Mutating a minibinder against D-beta-hydroxybutyrate dehydrogenase

The target is D-beta-hydroxybutyrate dehydrogenase from Eubacteriales.

Target sequence: MSEKHEAMINVNVVTFMKCFYHYMKIFAAQDRGAVINVSSMTGISSSPWNGQYGAGKAFILKMTEAVACETEKTNVDVEVITLGTTLTPSLLSNLPGGPQGEAVMKTAQTPEEVVDEAFEKLGKELSVISGERNKASVHDWKANHTEDDYIRYMGSFYQE

Starting binder: MSRFVEAMKAAMKEVLELMDDDDDDDGVITVELEVPPDDDDDDDDDDDNKVRKTIDRQGGNLQVVLELPDGSLFVVIAARYQ

Predicted starting complex, target first:
Amino acid sequence: MSEKHEAMINVNVVTFMKCFYHYMKIFAAQDRGAVINVSSMTGISSSPWNGQYGAGKAFILKMTEAVACETEKTNVDVEVITLGTTLTPSLLSNLPGGPQGEAVMKTAQTPEEVVDEAFEKLGKELSVISGERNKASVHDWKANHTEDDYIRYMGSFYQE
Amino acid sequence: MSRFVEAMKAAMKEVLELMDDDDDDDGVITVELEVPPDDDDDDDDDDDNKVRKTIDRQGGNLQVVLELPDGSLFVVIAARYQ
């Protein structure tokens, strides 16, 4: 295992877990507070050639869902929101012109759209896939594909 | 409580924008934000309008914490490591 792999595990799993539990202890003592943890659609299915990143996002997703269920009857609100492509300043500065850029703008969400849904759902849902297009995508793969099919499909996007 | 929602949304938006940021400025920054009062019921004006925002960008982890005047916390946690 390389030092780079250990660094990814440290950031996405160990440091996340320490940070999350730190605030959950405070929330429990106060019987109030809220946390929104951010995950990625790469954490929903396996991501060939990108497995440690996807696994880290899956850890955030599953850990948050479990804790959210555990705290559901308290005054603490816990939510995980799962993102697809999001129009951040970095993405926009690298956006290709013409039809390819138009396709990204048509399928991606703005940060404000993500934030609006996250707050709409806070205290009401435990686990939110951000955006109707992303929700539909996840629903379609679960309805129409074997797990093997989807793993192979995801691998076609991350090959280098 | 609802008058702090916009500060909370702004904090989360900041996290989403910083997740893709290739900034090497690790550290912890704390600032106070002033939220406009609802009306004239704000003679207790010092602490009831203040929200303390802490941004922690160390080790590829990204979190923003808002401490509301009643001491409650709103937290957004993301990992930035690519």

Every structure and binding effect described here is a computational prediction, not a measurement.

The first variant is M12W+L16F+F74V. In the starting binder, helix residue M12 rests against target I36, V115, A118 and F119, L16 against target V38, P111 and V114, and strand residue F74 against target A34, I36 and F119. The variant is predicted to bind much more weakly. W12 keeps its partners, but F16 leaves target V38 and V74 loses target I36. Two bulkier helix residues may crowd the site while valine underfills it.

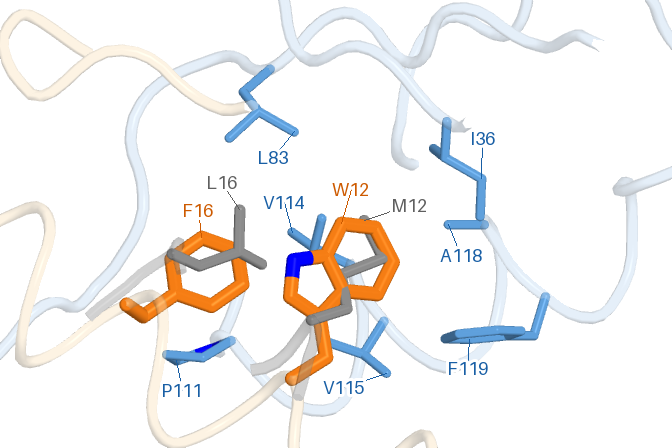
M12W and L16F near target I36, L83, V115 and F119, with old side chains gray, new ones orange and target residues blue. These views use one predicted model apiece and draw its polar contacts as dashes; only those that persist from model to model count as bonds in the text.

F74M+V75P+A78V alters the strand carrying F74. Binder V75 makes backbone hydrogen bonds with target A34 and I36, and A78 touches target V38. Predicted binding is far weaker, and the binder cannot be placed reliably. Proline lacks a backbone NH, so it plausibly breaks the strand pairing.

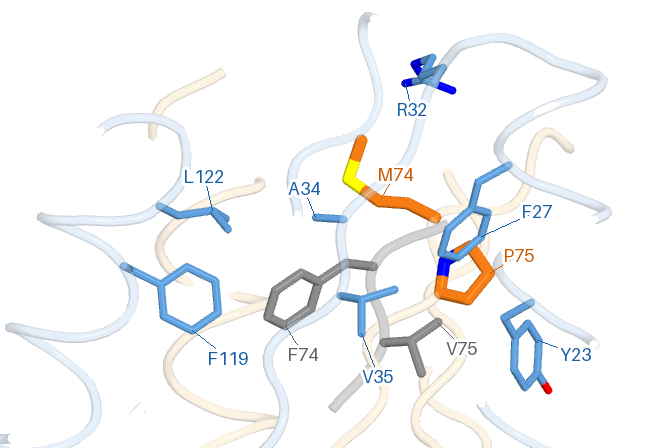
V75P and F74M with target Y23, F27, A34 and F119.

In I77M+A79L, the original isoleucine sits among target F16, C19, F20, V35 and N37, while the alanine touches target N12. This variant is predicted to bind more tightly and becomes the running best. M77 retains the backbone pairing and most neighbors, and L79 additionally reaches target K57 and I60. The longer leucine may bury more surface, although neither mutation is tested alone.

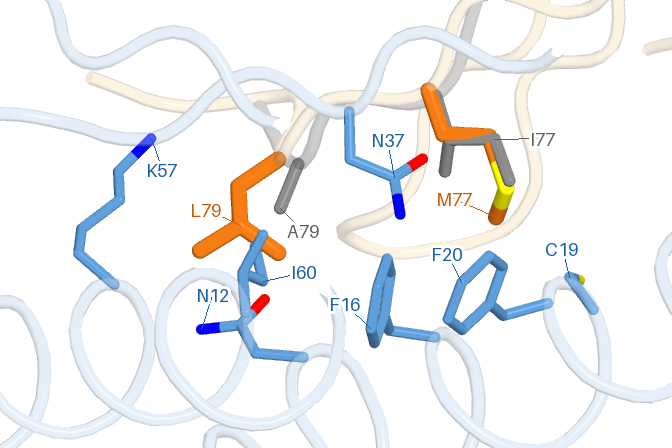
I77M and A79L with target F16, F20, K57 and I60.

F74H+A78G replaces the ring lying on target I36 and F119 and the methyl group beside target V38. The prediction is for much weaker binding. Binder H74 now meets target C19, Y23 and V35 and takes up the backbone pairing that V75 had, suggesting that the strand has slipped out of register.

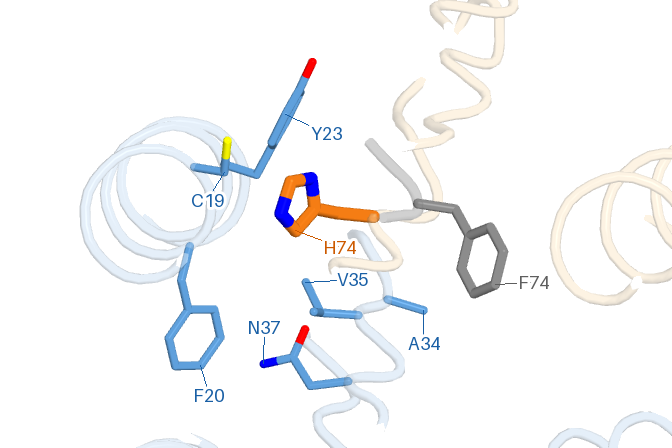
F74H with target C19, Y23 and V35, the old binder overlaid on the new pose.

L16I+Y81A changes the leucine on target V38, P111 and V114 and a tyrosine that only grazes target Y53. Predicted binding is essentially unchanged, so the running best stays. I16 trades target V38 for L83, and A81 makes no lasting contact. An aliphatic residue of the same size apparently serves equally well at binder position 16.

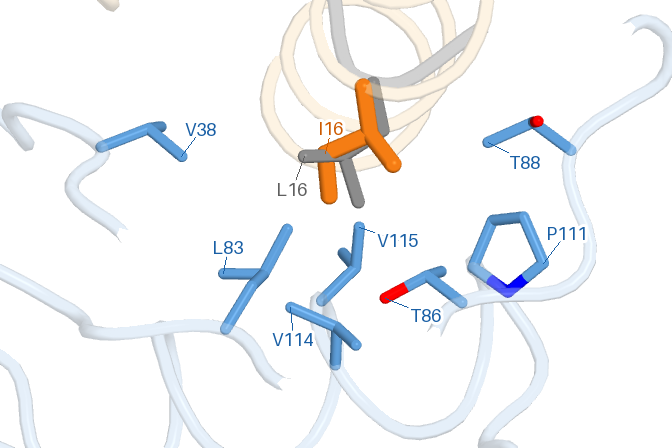
L16I with target V38, L83, P111 and V114.

M8F+V76A involves binder M8, which leans on target F119, and V76, which brushes target I36 and V38. It is predicted to bind far more weakly, with no dependable placement. These modest contacts do not explain so large a loss.

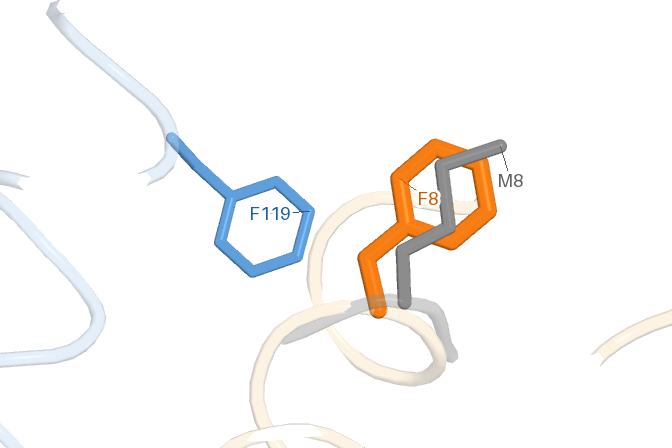
M8F beside target F119.

D21E+G59N+Y81A changes three binder loop residues: D21 has no stable partner, G59 grazes target V11, and Y81 grazes target Y53. The variant is predicted to bind more tightly, and all three mutations join the running best. N59 lies against target V11 and T15 and hydrogen bonds to T15, while binder N61 gains a bond to the backbone of target N12. Since E21 and A81 make no lasting contact, asparagine is the likeliest contributor, though it is not isolated.

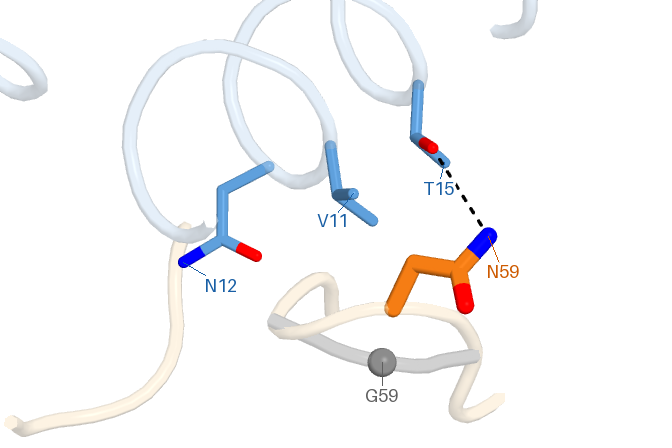
G59N with target V11, N12 and T15.

In M12I+G71Y, the methionine fills the hydrophobic patch around target I36 and F119, and the glycine backbone bonds to target Q30. Binding is predicted to be much weaker, and the complex is poorly defined. Branched isoleucine may fit the patch badly, or tyrosine may disfavor a backbone shape that glycine allows.

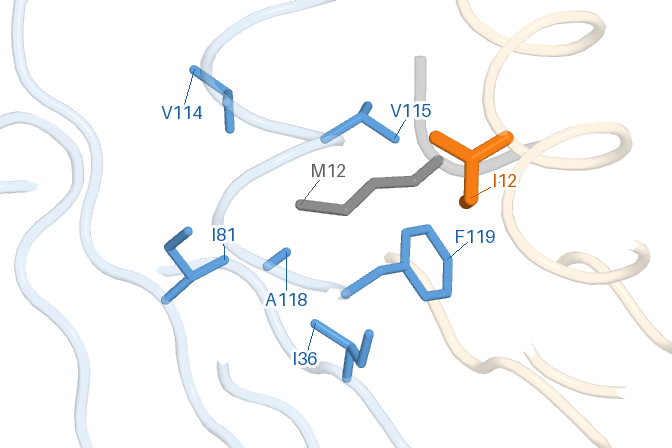
M12I with target I36, V115, A118 and F119.

L16E+L73Q+A78N replaces binder residues that contact target V38, P111 and V114 (L16), Y23, I26 and F27 (L73), and V38 (A78). This one is predicted to bind much more weakly and finds no convincing position. Burying polar groups against these largely nonpolar surfaces probably costs hydration with little return.

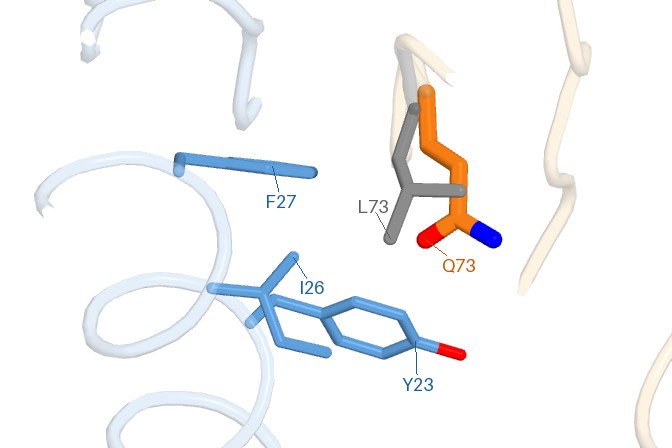
L73Q with target Y23, I26 and F27.

E21Q+G71V+L73M changes a loop residue without a steady partner, the glycine bonded to target Q30, and the leucine beside target Y23 and F27. Far weaker binding is predicted, again without a trustworthy arrangement. Methionine preserves hydrophobicity, so suspicion falls on the second loss of binder G71, without proof.

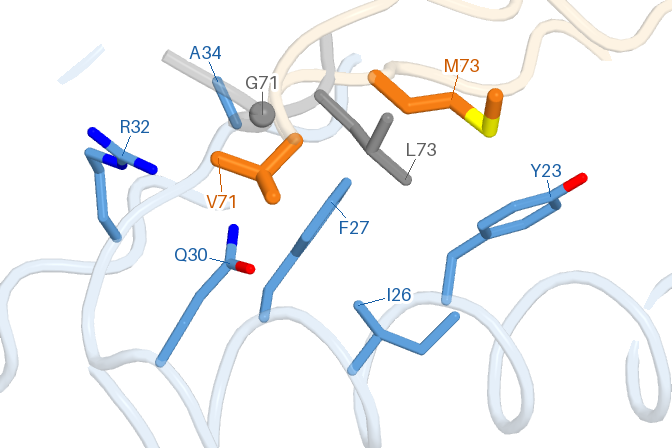
L73M and G71V with target Y23, F27 and Q30.

M8Q+L16I+N61L alters the methionine on target F119, the leucine on target V38, and an asparagine bonded to the backbone of target N12. It is predicted to bind about as tightly as the running best and is not kept. Q8 still touches target F119, and I16 shifts toward target L83. L61 gives up its hydrogen bond but adds target C19, so gains and losses may cancel.

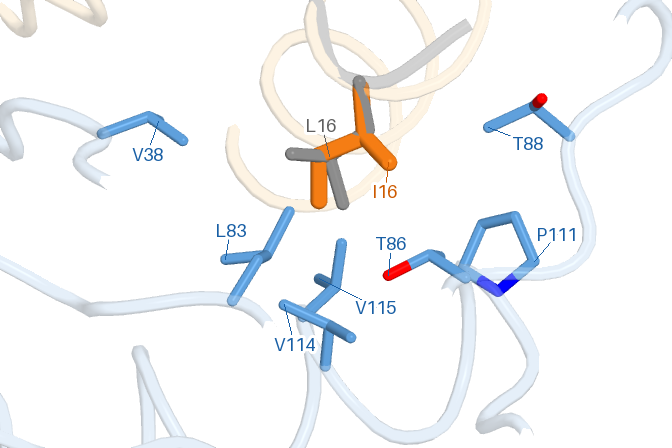
L16I with target V38, L83, P111 and V114.

S72G+L73K+V76Q returns to the pairing strand, where binder S72 touches target R32, L73 lies on target Y23, I26 and F27, and V76 skims target I36 and V38. Predicted binding drops sharply, and the binder's location is uncertain. A charge at position 73 likely suits its hydrophobic neighbors poorly, and glycine may loosen the strand.

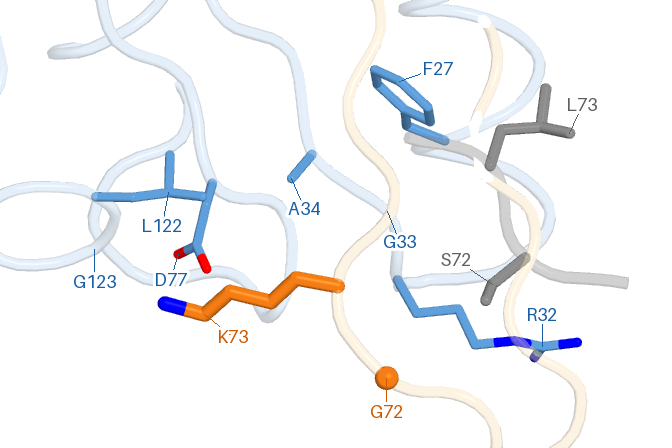
L73K and S72G with target F27, R32 and A34, the variant overlaid on the earlier pose.

In M19S+Q58K, the binder's methionine contacts target V38 and its glutamine contacts target T15. The pair is predicted to bind much more weakly. S19 has no stable partner, K58 only grazes target T15, and binder Q63 loses its hydrogen bond to target Y23. Serine may be too small and polar to cover V38.

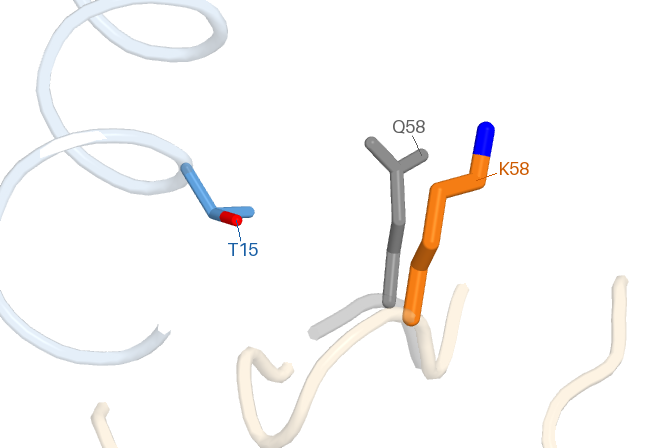
Q58K beside target T15.

V5L+Q58K pairs the same replacement of the glutamine on target T15 with a mutation at binder V5, which has no regular contact. Predicted binding barely moves, and the running best stands. L5 reaches target F119, and K58 rests on target T15. Lysine is tolerated here, pointing to M19S as the likelier cause of the preceding loss.

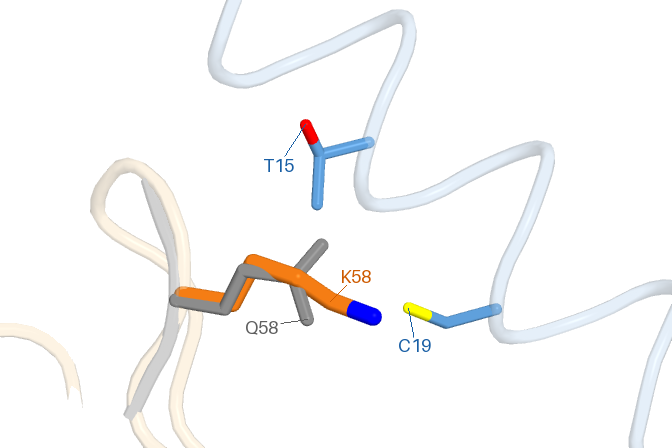
Q58K with target T15 and C19.

M12G+F74P removes two binder side chains that both cover target I36 and F119. The variant is predicted to bind far more weakly, with no credible docking. Glycine probably leaves a cavity and destabilizes the helix, while proline may distort the strand.

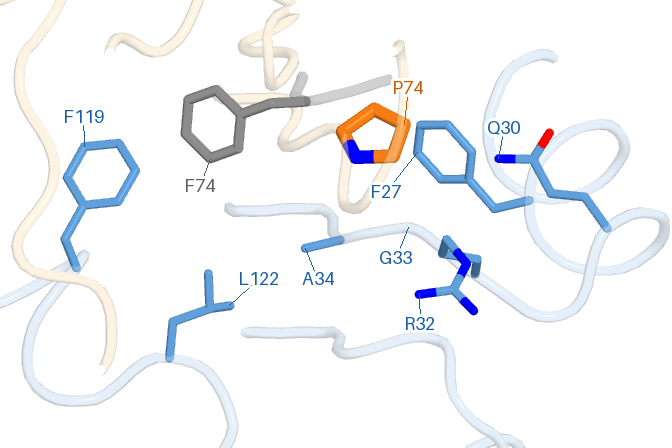
F74P with target A34, F119 and L122.

V5L+L16I changes the binder's uninvolved valine and the leucine on target V38, P111 and V114. No appreciable change in binding is predicted. L5 and I16 again reach target F119 and L83, respectively. Binder N59 loses its bond to target T15, so that bond seems dispensable, or is offset here.

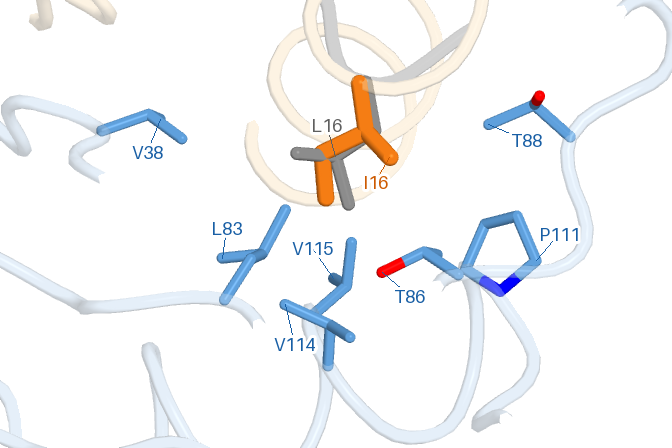
L16I with target V38, L83, P111 and V114.

The best design overall carries D21E+G59N+I77M+A79L+Y81A. It is predicted to bind more tightly than the start, with a confidently modelled interface.

Final binder: MSRFVEAMKAAMKEVLELMDEDDDDDGVITVELEVPPDDDDDDDDDDDNKVRKTIDRQNGNLQVVLELPDGSLFVVMALRAQ

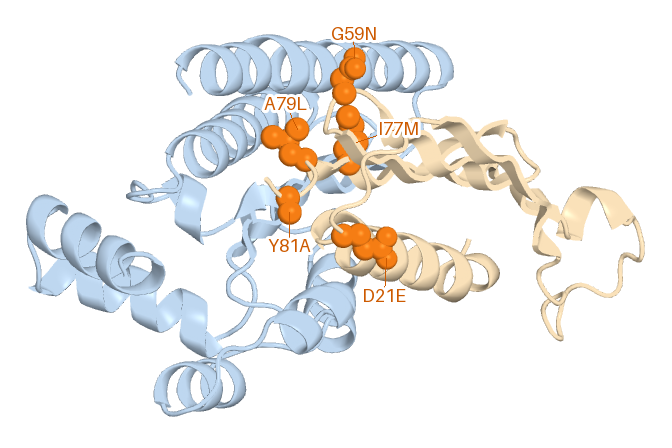
The final complex, target pale blue and binder pale orange, with side chains that differ from the start as orange spheres.

The predictions favor a binder strand whose residues 73, 75 and 77 pair through their backbones with target A34, I36 and V38. Its hydrophobic side chains cover the target on both sides: binder L73, V75 and M77 face target F16, F20, Y23 and F27, while F74 faces target I36 and F119. The binder helix completes that second surface with M12, leucine or isoleucine at 16, and M19 over target V38. At the edges, the favored design has leucine at 79, reaching target I60, and asparagine at 59, beside target T15, whereas binder positions 5, 58 and 81 appear forgiving.

The predictions disfavor variants that put proline or glycine into the pairing strand, replace binder G71, M12 or F74, or place polar residues at 16, 19 or 73. Because these mutations all arrive in combinations, each warning is an inference.